# Designing a nanobody against SecB

The target is the protein-export protein SecB from Gammaproteobacteria.

Target sequence: MAENQPQAEDHQVLLRTIYTKDLSYEAPNAPEIFREEWKPEVALQFDIKVNPLVENTFEVVLTLTITVKTGEKTAYLVELQQAGILSVKGFQEQELAPLFYVYAPSVLFPYARQTVTDLVVKGGFPQLVLQHIHFDQVYAQKVAEQQQASEASGGDTSAGKASGTPTPDAKASKLH

Starting nanobody, numbered sequentially along the chain: EVQLVESGGGLVQAGGSLRLSCVASGIDVSTAMLAWYRQPPGNERDWVATIYGALPIYADSVKGRFTVSRDNAKNTLYLQMNSLEPEDTATYYCWDFFNQIWGQGTLVTVSS

The predicted pose of the binder on its target:
């Protein structure tokens, strides 16, 4: 193992090997849904999982879950796991969370967005363009909630704030 | 060419305050992922704080005493250091994660 020396260190972050890990698509009300007036309501949720591999190497998996309805009927459901291999070097443990939960998803998301767009068109539906996700803002909110919970630990009973963030409409999922 | 230039270091008494600046060129601090590190004399470089977008995070040793911020109009990253202790004596560097570039450093000496 290399010992850290008193010189300018190699701090390195590299996201390599970007791939689709899993993809599912359902159109449970096809073909009848194609006769409905198209007034889509889009629900988007995401989750980020980090899997250690070898030393200084991690798989980061961005999961998108998308439900589109028109009227009261589901047009389609998509679940996509967009993954990448992240190599980090020279960083302390406390530094890694922003790399996992902000940097890597920010790089992965454009690939996931395009895959969803292509798939929806192949499904016979009008193009879906996902709005940008501000992973930094989502993570900052999660950190703030954790700090509030920690500061209130002596008075936990006053916090009914569940971390159960549900859902759709420009809301980001809570991070795990 | 991307450059980071630190300034604001100096000699300060324990309990005092100091604000460091890191002026960036060739990048936009509003979209960058930037950090402060410090290297105590004869020791390894230690992480101090990171800022990316709206998110600041801090090493446990500086929480509550140091604040990282930026001024996007001046393209400058700041580190406000309060309640300084002799253990905070170090050369302070800023770092850009995306370009993987260090500044030249600025020396902070905290006397007892």

All structures and changes in binding described here are predicted, not measured.

## CDR2 and the target's helices

With Y52D and W95I, the binder is predicted to grip the target worse. In the parent sequence, the best design so far, Y52 of CDR2 rests on target V102 and W95 of CDR3 lies against target H11. The variant cannot be placed reliably on SecB. Losing two aromatic surfaces is a plausible cause, but their effects cannot be separated.

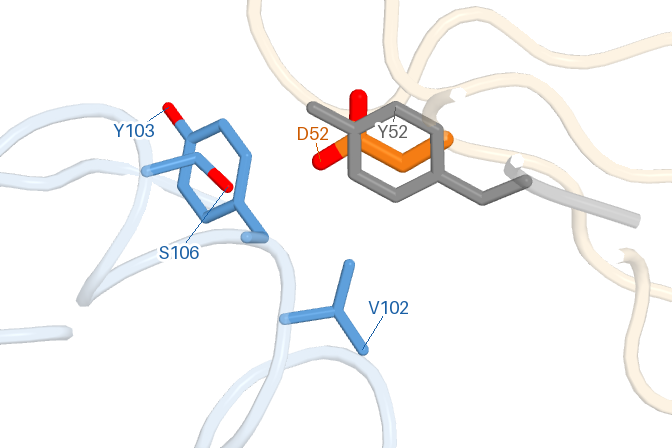
Y52D near target V102, Y103 and S106, with the old side chain gray, the new one orange and target residues blue. These views use one predicted model apiece and draw its polar contacts as dashes; some don't hold up in repeat predictions, and the text doesn't count them.

The Y52R and I57Q variant is predicted to bind less avidly than the parent sequence. Binder Y52 and I57, both in CDR2, normally cover V102 and P98 on a target helix, and the variant has no dependable bound structure. Charged and polar groups probably make poor partners for these nonpolar residues.

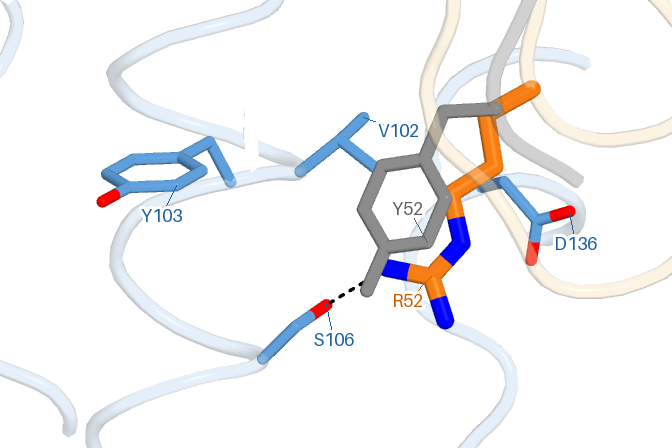
Y52R beside target V102, Y103, S106 and D136.

Once Y58G and A59I are made, the binder is expected to grip more loosely than the parent sequence. Both original CDR2 residues only graze target Q94, yet the variant's placement is uncertain. Such faint contacts do not explain the result, though a flexible glycine beside a bulky isoleucine might disturb the nanobody's own structure.

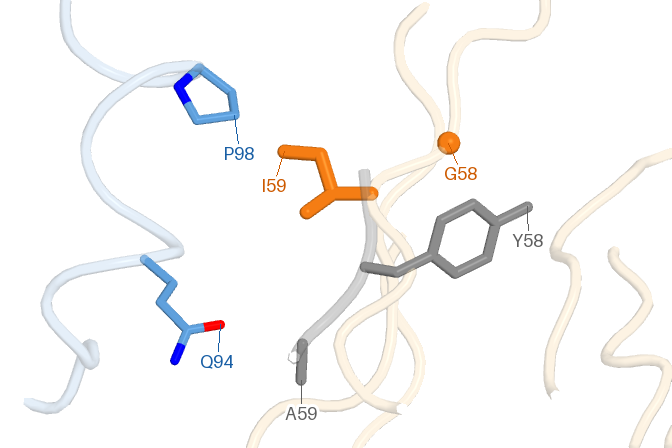
Y58G and A59I near target Q94 and P98, with the variant overlaid on the earlier design's pose.

I57L neither helps nor hurts computed binding appreciably. Leucine meets target P98 just as isoleucine does, although the backbone hydrogen bond from binder D60 to target Q94 disappears. Either aliphatic shape seems able to cover the proline ring. The parent sequence is retained.

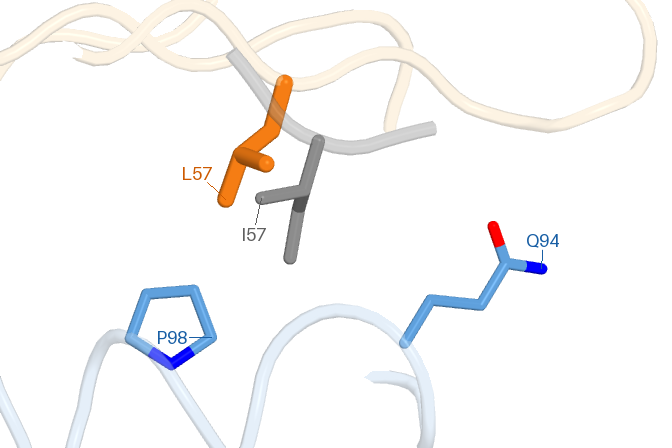
I57L with target Q94 and P98.

## CDR3 and the contacts beside it

Carrying Y52F and Q100G, the binder is predicted to attach less firmly. In the parent sequence, Y52 contacts target V102, while Q100 of CDR3 hydrogen-bonds to the backbone of target V13. The variant has no trustworthy placement. It keeps the ring at 52 but loses the hydroxyl, along with the whole side chain at 100, and either loss could matter.

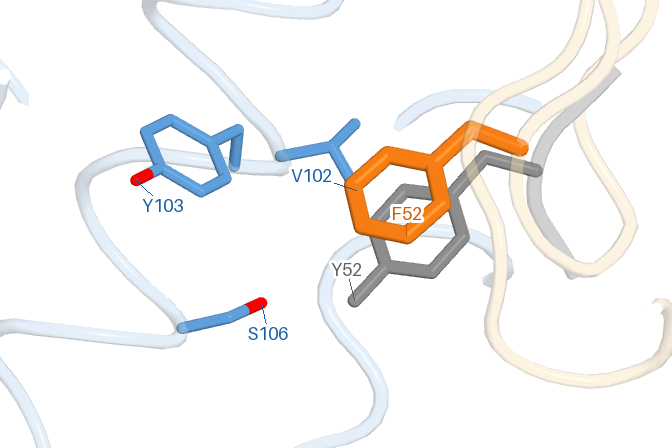
Y52F near target V102, Y103 and S106.

With Q100R in place, the binder outperforms the parent sequence in predicted binding. The hydrogen bond to target V13 gives way to light contact with E9, H11 and Q12. Binder F97 leaves target L99, but CDR2 engages more fully: Y52 reaches target Y103, A54 reaches Q137 and L55 reaches P98. Arginine's length and positive charge may suit the stretch around acidic E9, although no salt bridge is evident. Q100R is carried forward.

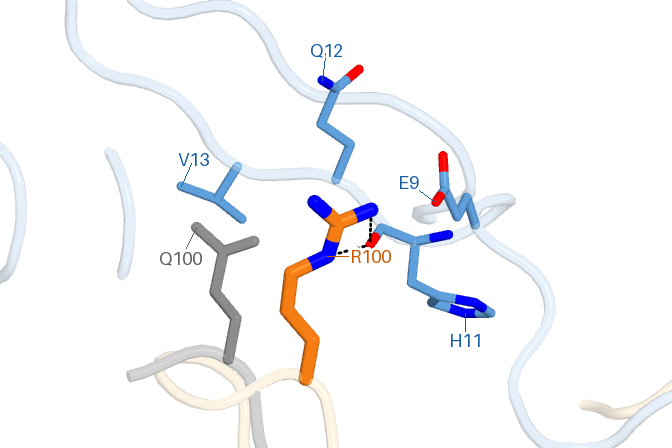
Q100R alongside target E9, H11, Q12 and V13.

With M33F and I57Y, the binder is modelled to grip the target better. In CDR1, M33 touches target P98 and L99, whereas F33 keeps only L99. At binder position 57, tyrosine retains P98 and trades E95 for A97 and V143. The larger ring may cover this nonpolar patch more fully, but neither replacement can be credited alone. Both join the parent sequence.

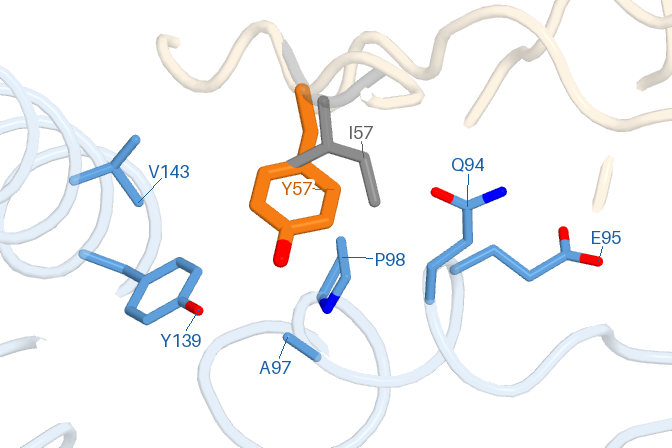
I57Y among target Q94, E95, A97, P98, Y139 and V143.

The R100Q variant is predicted to bind far less avidly than the parent sequence. Binder R100 now lies against target Q12, and restoring the shorter, neutral glutamine leaves the bound arrangement unresolved. This single replacement supports a preference for arginine, though one contact hardly accounts for so large a drop.

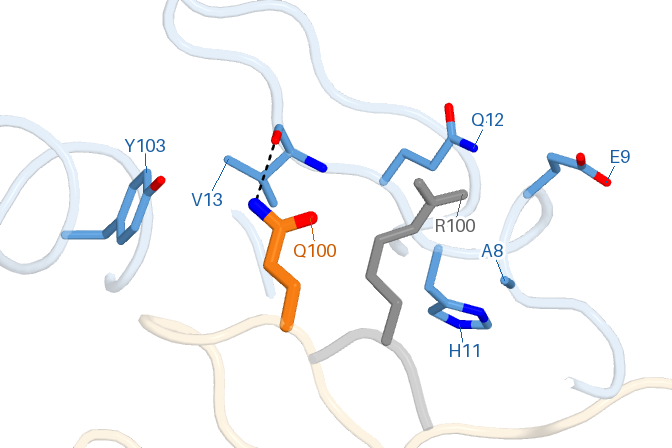
R100Q near target A8, E9, H11, Q12, V13 and Y103.

## The nonpolar surface beneath CDR2 and CDR3

Once L55I is made, the binder is expected to grip far more loosely than the parent sequence. L55 in CDR2 bridges target P98 on one helix and Y139 and A140 on another. With isoleucine, no convincing complex emerges. The two side chains share size and hydrophobicity, so shape is the likely issue: isoleucine branches closer to the backbone.

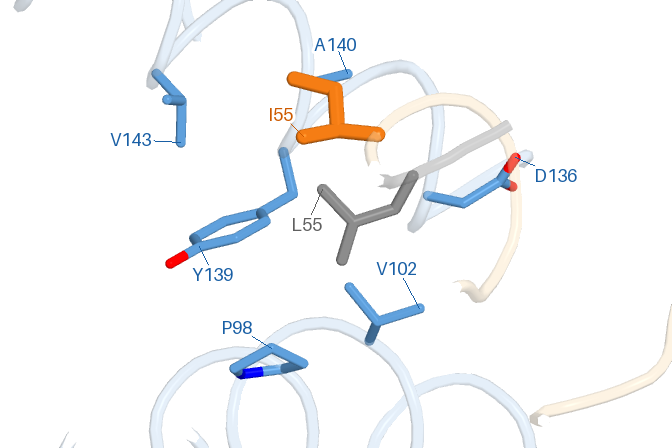
L55I amid target P98, V102, D136, Y139, A140 and V143.

Together, Y52K and F97Y severely hurt predicted binding. In the parent sequence, Y52 covers target V102 and Y103, and F97 in CDR3 meets target F91. The variant cannot be positioned with confidence. Both replacements bring polar groups to hydrophobic contacts, and either could be costly.

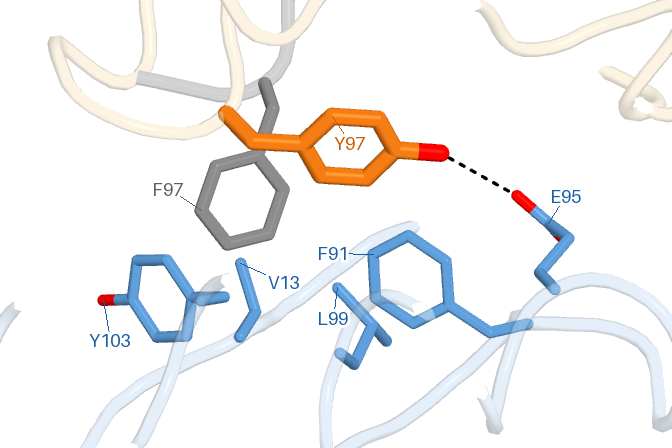
F97Y near target V13, F91, E95, L99 and Y103.

Carrying Y57K and F97Y, the binder is predicted to attach less firmly. Binder Y97 keeps target F91, adds L99 and E95, and hydrogen-bonds to E95. However, K57 touches Q94 in place of the A97, P98 and V143 patch covered by tyrosine. The binder shifts, losing the contact of its Y52 with target Y103 and the backbone hydrogen bond from its A54 to target D136. The gains at 97 apparently fail to offset a loosened CDR2, although neither replacement is isolated.

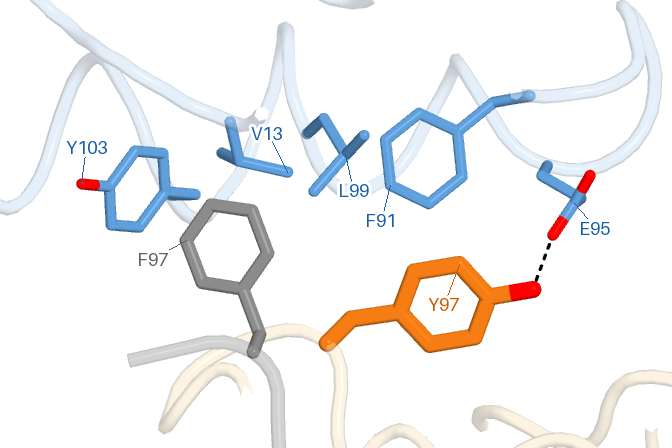
F97Y, made together with Y57K, beside target V13, F91, E95, L99 and Y103.

With P56K and F97P in place, the binder outperforms the parent sequence in the prediction. Neither proline nor lysine at CDR2 position 56 makes a lasting target contact, while P97 keeps target F91 and adds H11. The binder settles differently: its F33 gains target F91 and E95, and framework W47 gains Q92, while framework Y37 loses H11 and E95. The compact proline may leave room for F33, but removing the proline at 56 could also reshape CDR2. Both replacements are carried forward.

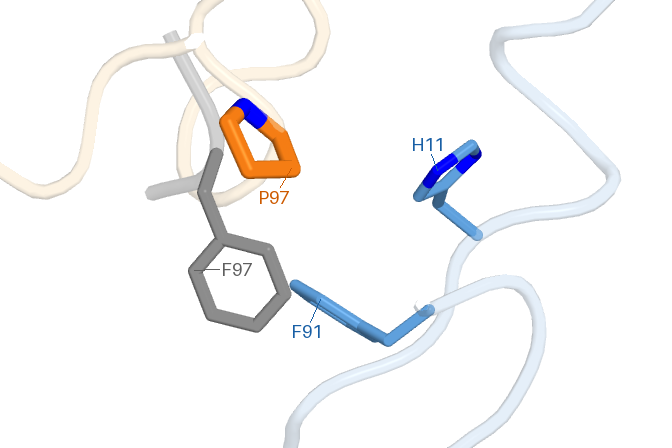
F97P with target H11 and F91, with the old binder superimposed on the new pose.

## CDR2 and its surroundings

With Y58A, the binder is predicted to grip the target worse. Y58 only brushes target Q94, and alanine makes no persistent contact. Target E95 also changes partners, leaving binder F33 and T50, including a hydrogen bond to T50, and bonding to Y37. Binder D46 gains a hydrogen bond to target Q92. The tyrosine may therefore matter indirectly, by keeping nearby residues in position.

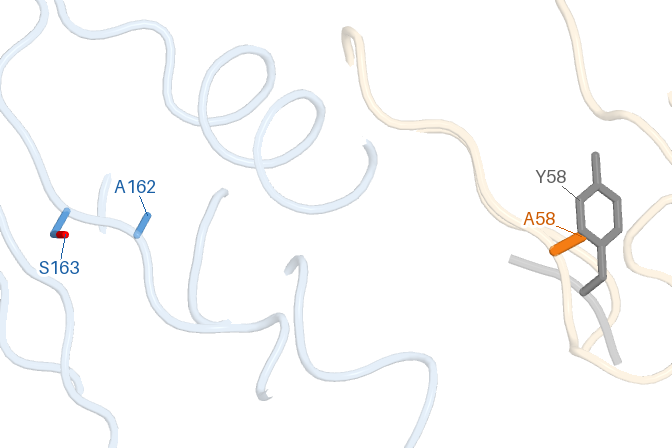
Y58A shown with target A162 and S163.

The L55T variant is expected to bind less avidly than the parent sequence. Threonine keeps target P98 and Y139, exchanges A140 for V102, and hydrogen-bonds to the backbone of D136. The binder moves, so that its F33 trades target F91 and E95 for P98 and its W47 loses Q92, while its Y37 regains E95. Like isoleucine, threonine branches near the backbone, and its new hydrogen bond does not seem to make up for leucine's fit.

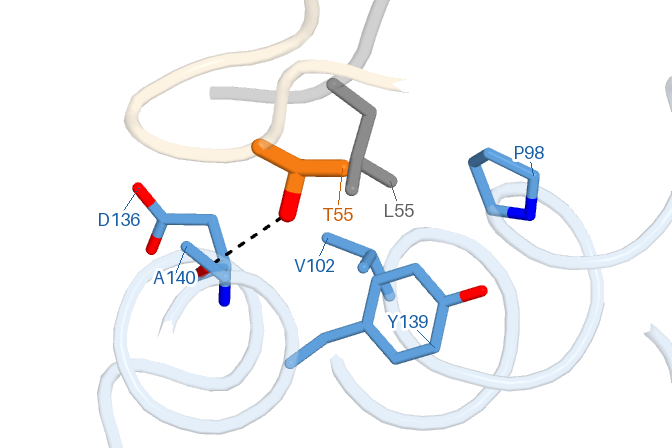
L55T among target P98, V102, D136, Y139 and A140.

Once Y52S and G53N are made, the binder is expected to grip far more loosely than the parent sequence. Binder Y52 by now spans target P98, V102 and Y103, while G53 sits at the edge of D136. The variant has no reliable bound arrangement. Serine is probably too small to cover that helix face, and asparagine may crowd the loop where glycine fits.

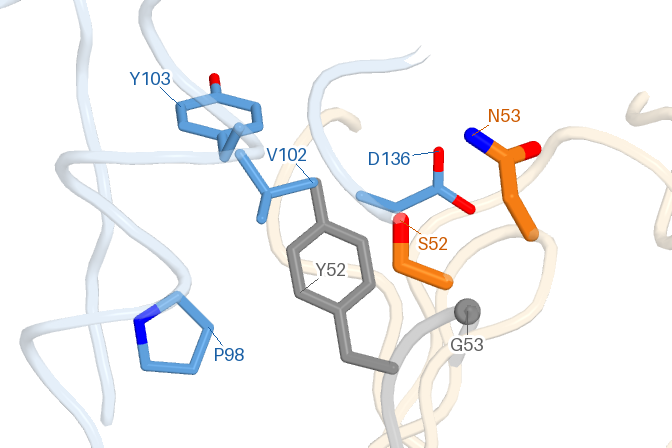
Y52S and G53N near target P98, V102, Y103 and D136.

L55K badly hurts computed binding. Leucine lies against target P98, Y139 and A140, and with lysine the binder's position becomes uncertain. A flexible, charged side chain is probably a poor match for this largely nonpolar site.

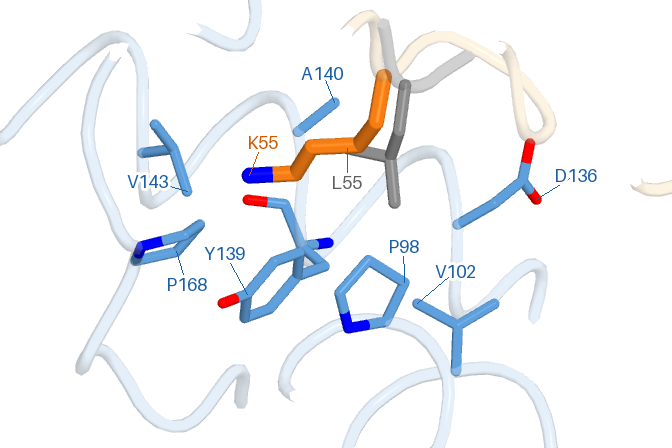
L55K near target P98, V102, D136, Y139, A140, V143 and P168, with the variant overlaid on the earlier design's pose.

## The whole interface

The best design overall carries M33F, P56K, I57Y, F97P and Q100R. It is predicted to bind far better than the starting nanobody, with moderate confidence in its modelled interface.

Final sequence: EVQLVESGGGLVQAGGSLRLSCVASGIDVSTAFLAWYRQPPGNERDWVATIYGALKYYADSVKGRFTVSRDNAKNTLYLQMNSLEPEDTATYYCWDPFNRIWGQGTLVTVSS

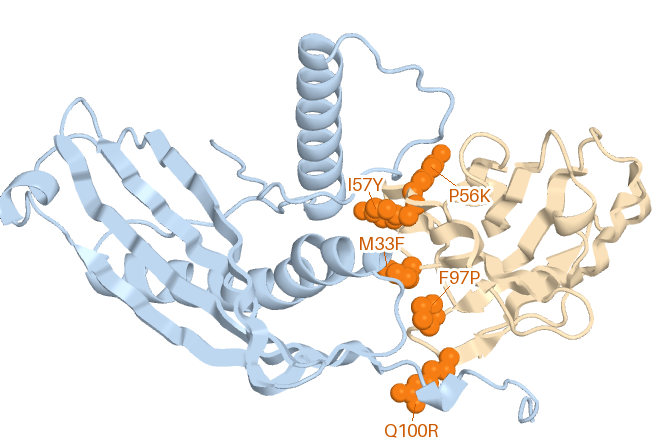
The final complex, with the target pale blue, the binder pale orange and side chains that differ from the start as orange spheres.

The predictions favor hydrophobic coverage of the target's helices. Binder position 55 prefers leucine, against target P98, Y139 and A140, while neighboring A54 makes a backbone hydrogen bond to target D136. Tyrosine at 52 covers target P98, V102 and Y103. Every design that replaces it fares worse, though always with a second replacement. Position 57 accepts nonpolar or aromatic side chains over P98, and tyrosine is favored in combination with F33, which meets target F91, E95 and L99.

In CDR3, the predictions favor arginine at 100, which in the final model touches target A8 and hydrogen-bonds to the backbone of H11. Proline at 97, introduced with K56, contacts target H11 and F91. Binder W95 also meets H11, F98 covers target V13, L99 and Y103, and W47 and T50 hydrogen-bond to target E95, although none of these is tested alone.

The predictions argue against isoleucine, threonine or lysine at binder position 55, a return to glutamine at 100, and trimming Y58. With less certainty, they disfavor small or charged residues at 52, glutamine or lysine at 57, and tyrosine at 97. An added hydrogen bond appears to offer little here when it comes at the cost of the hydrophobic fit.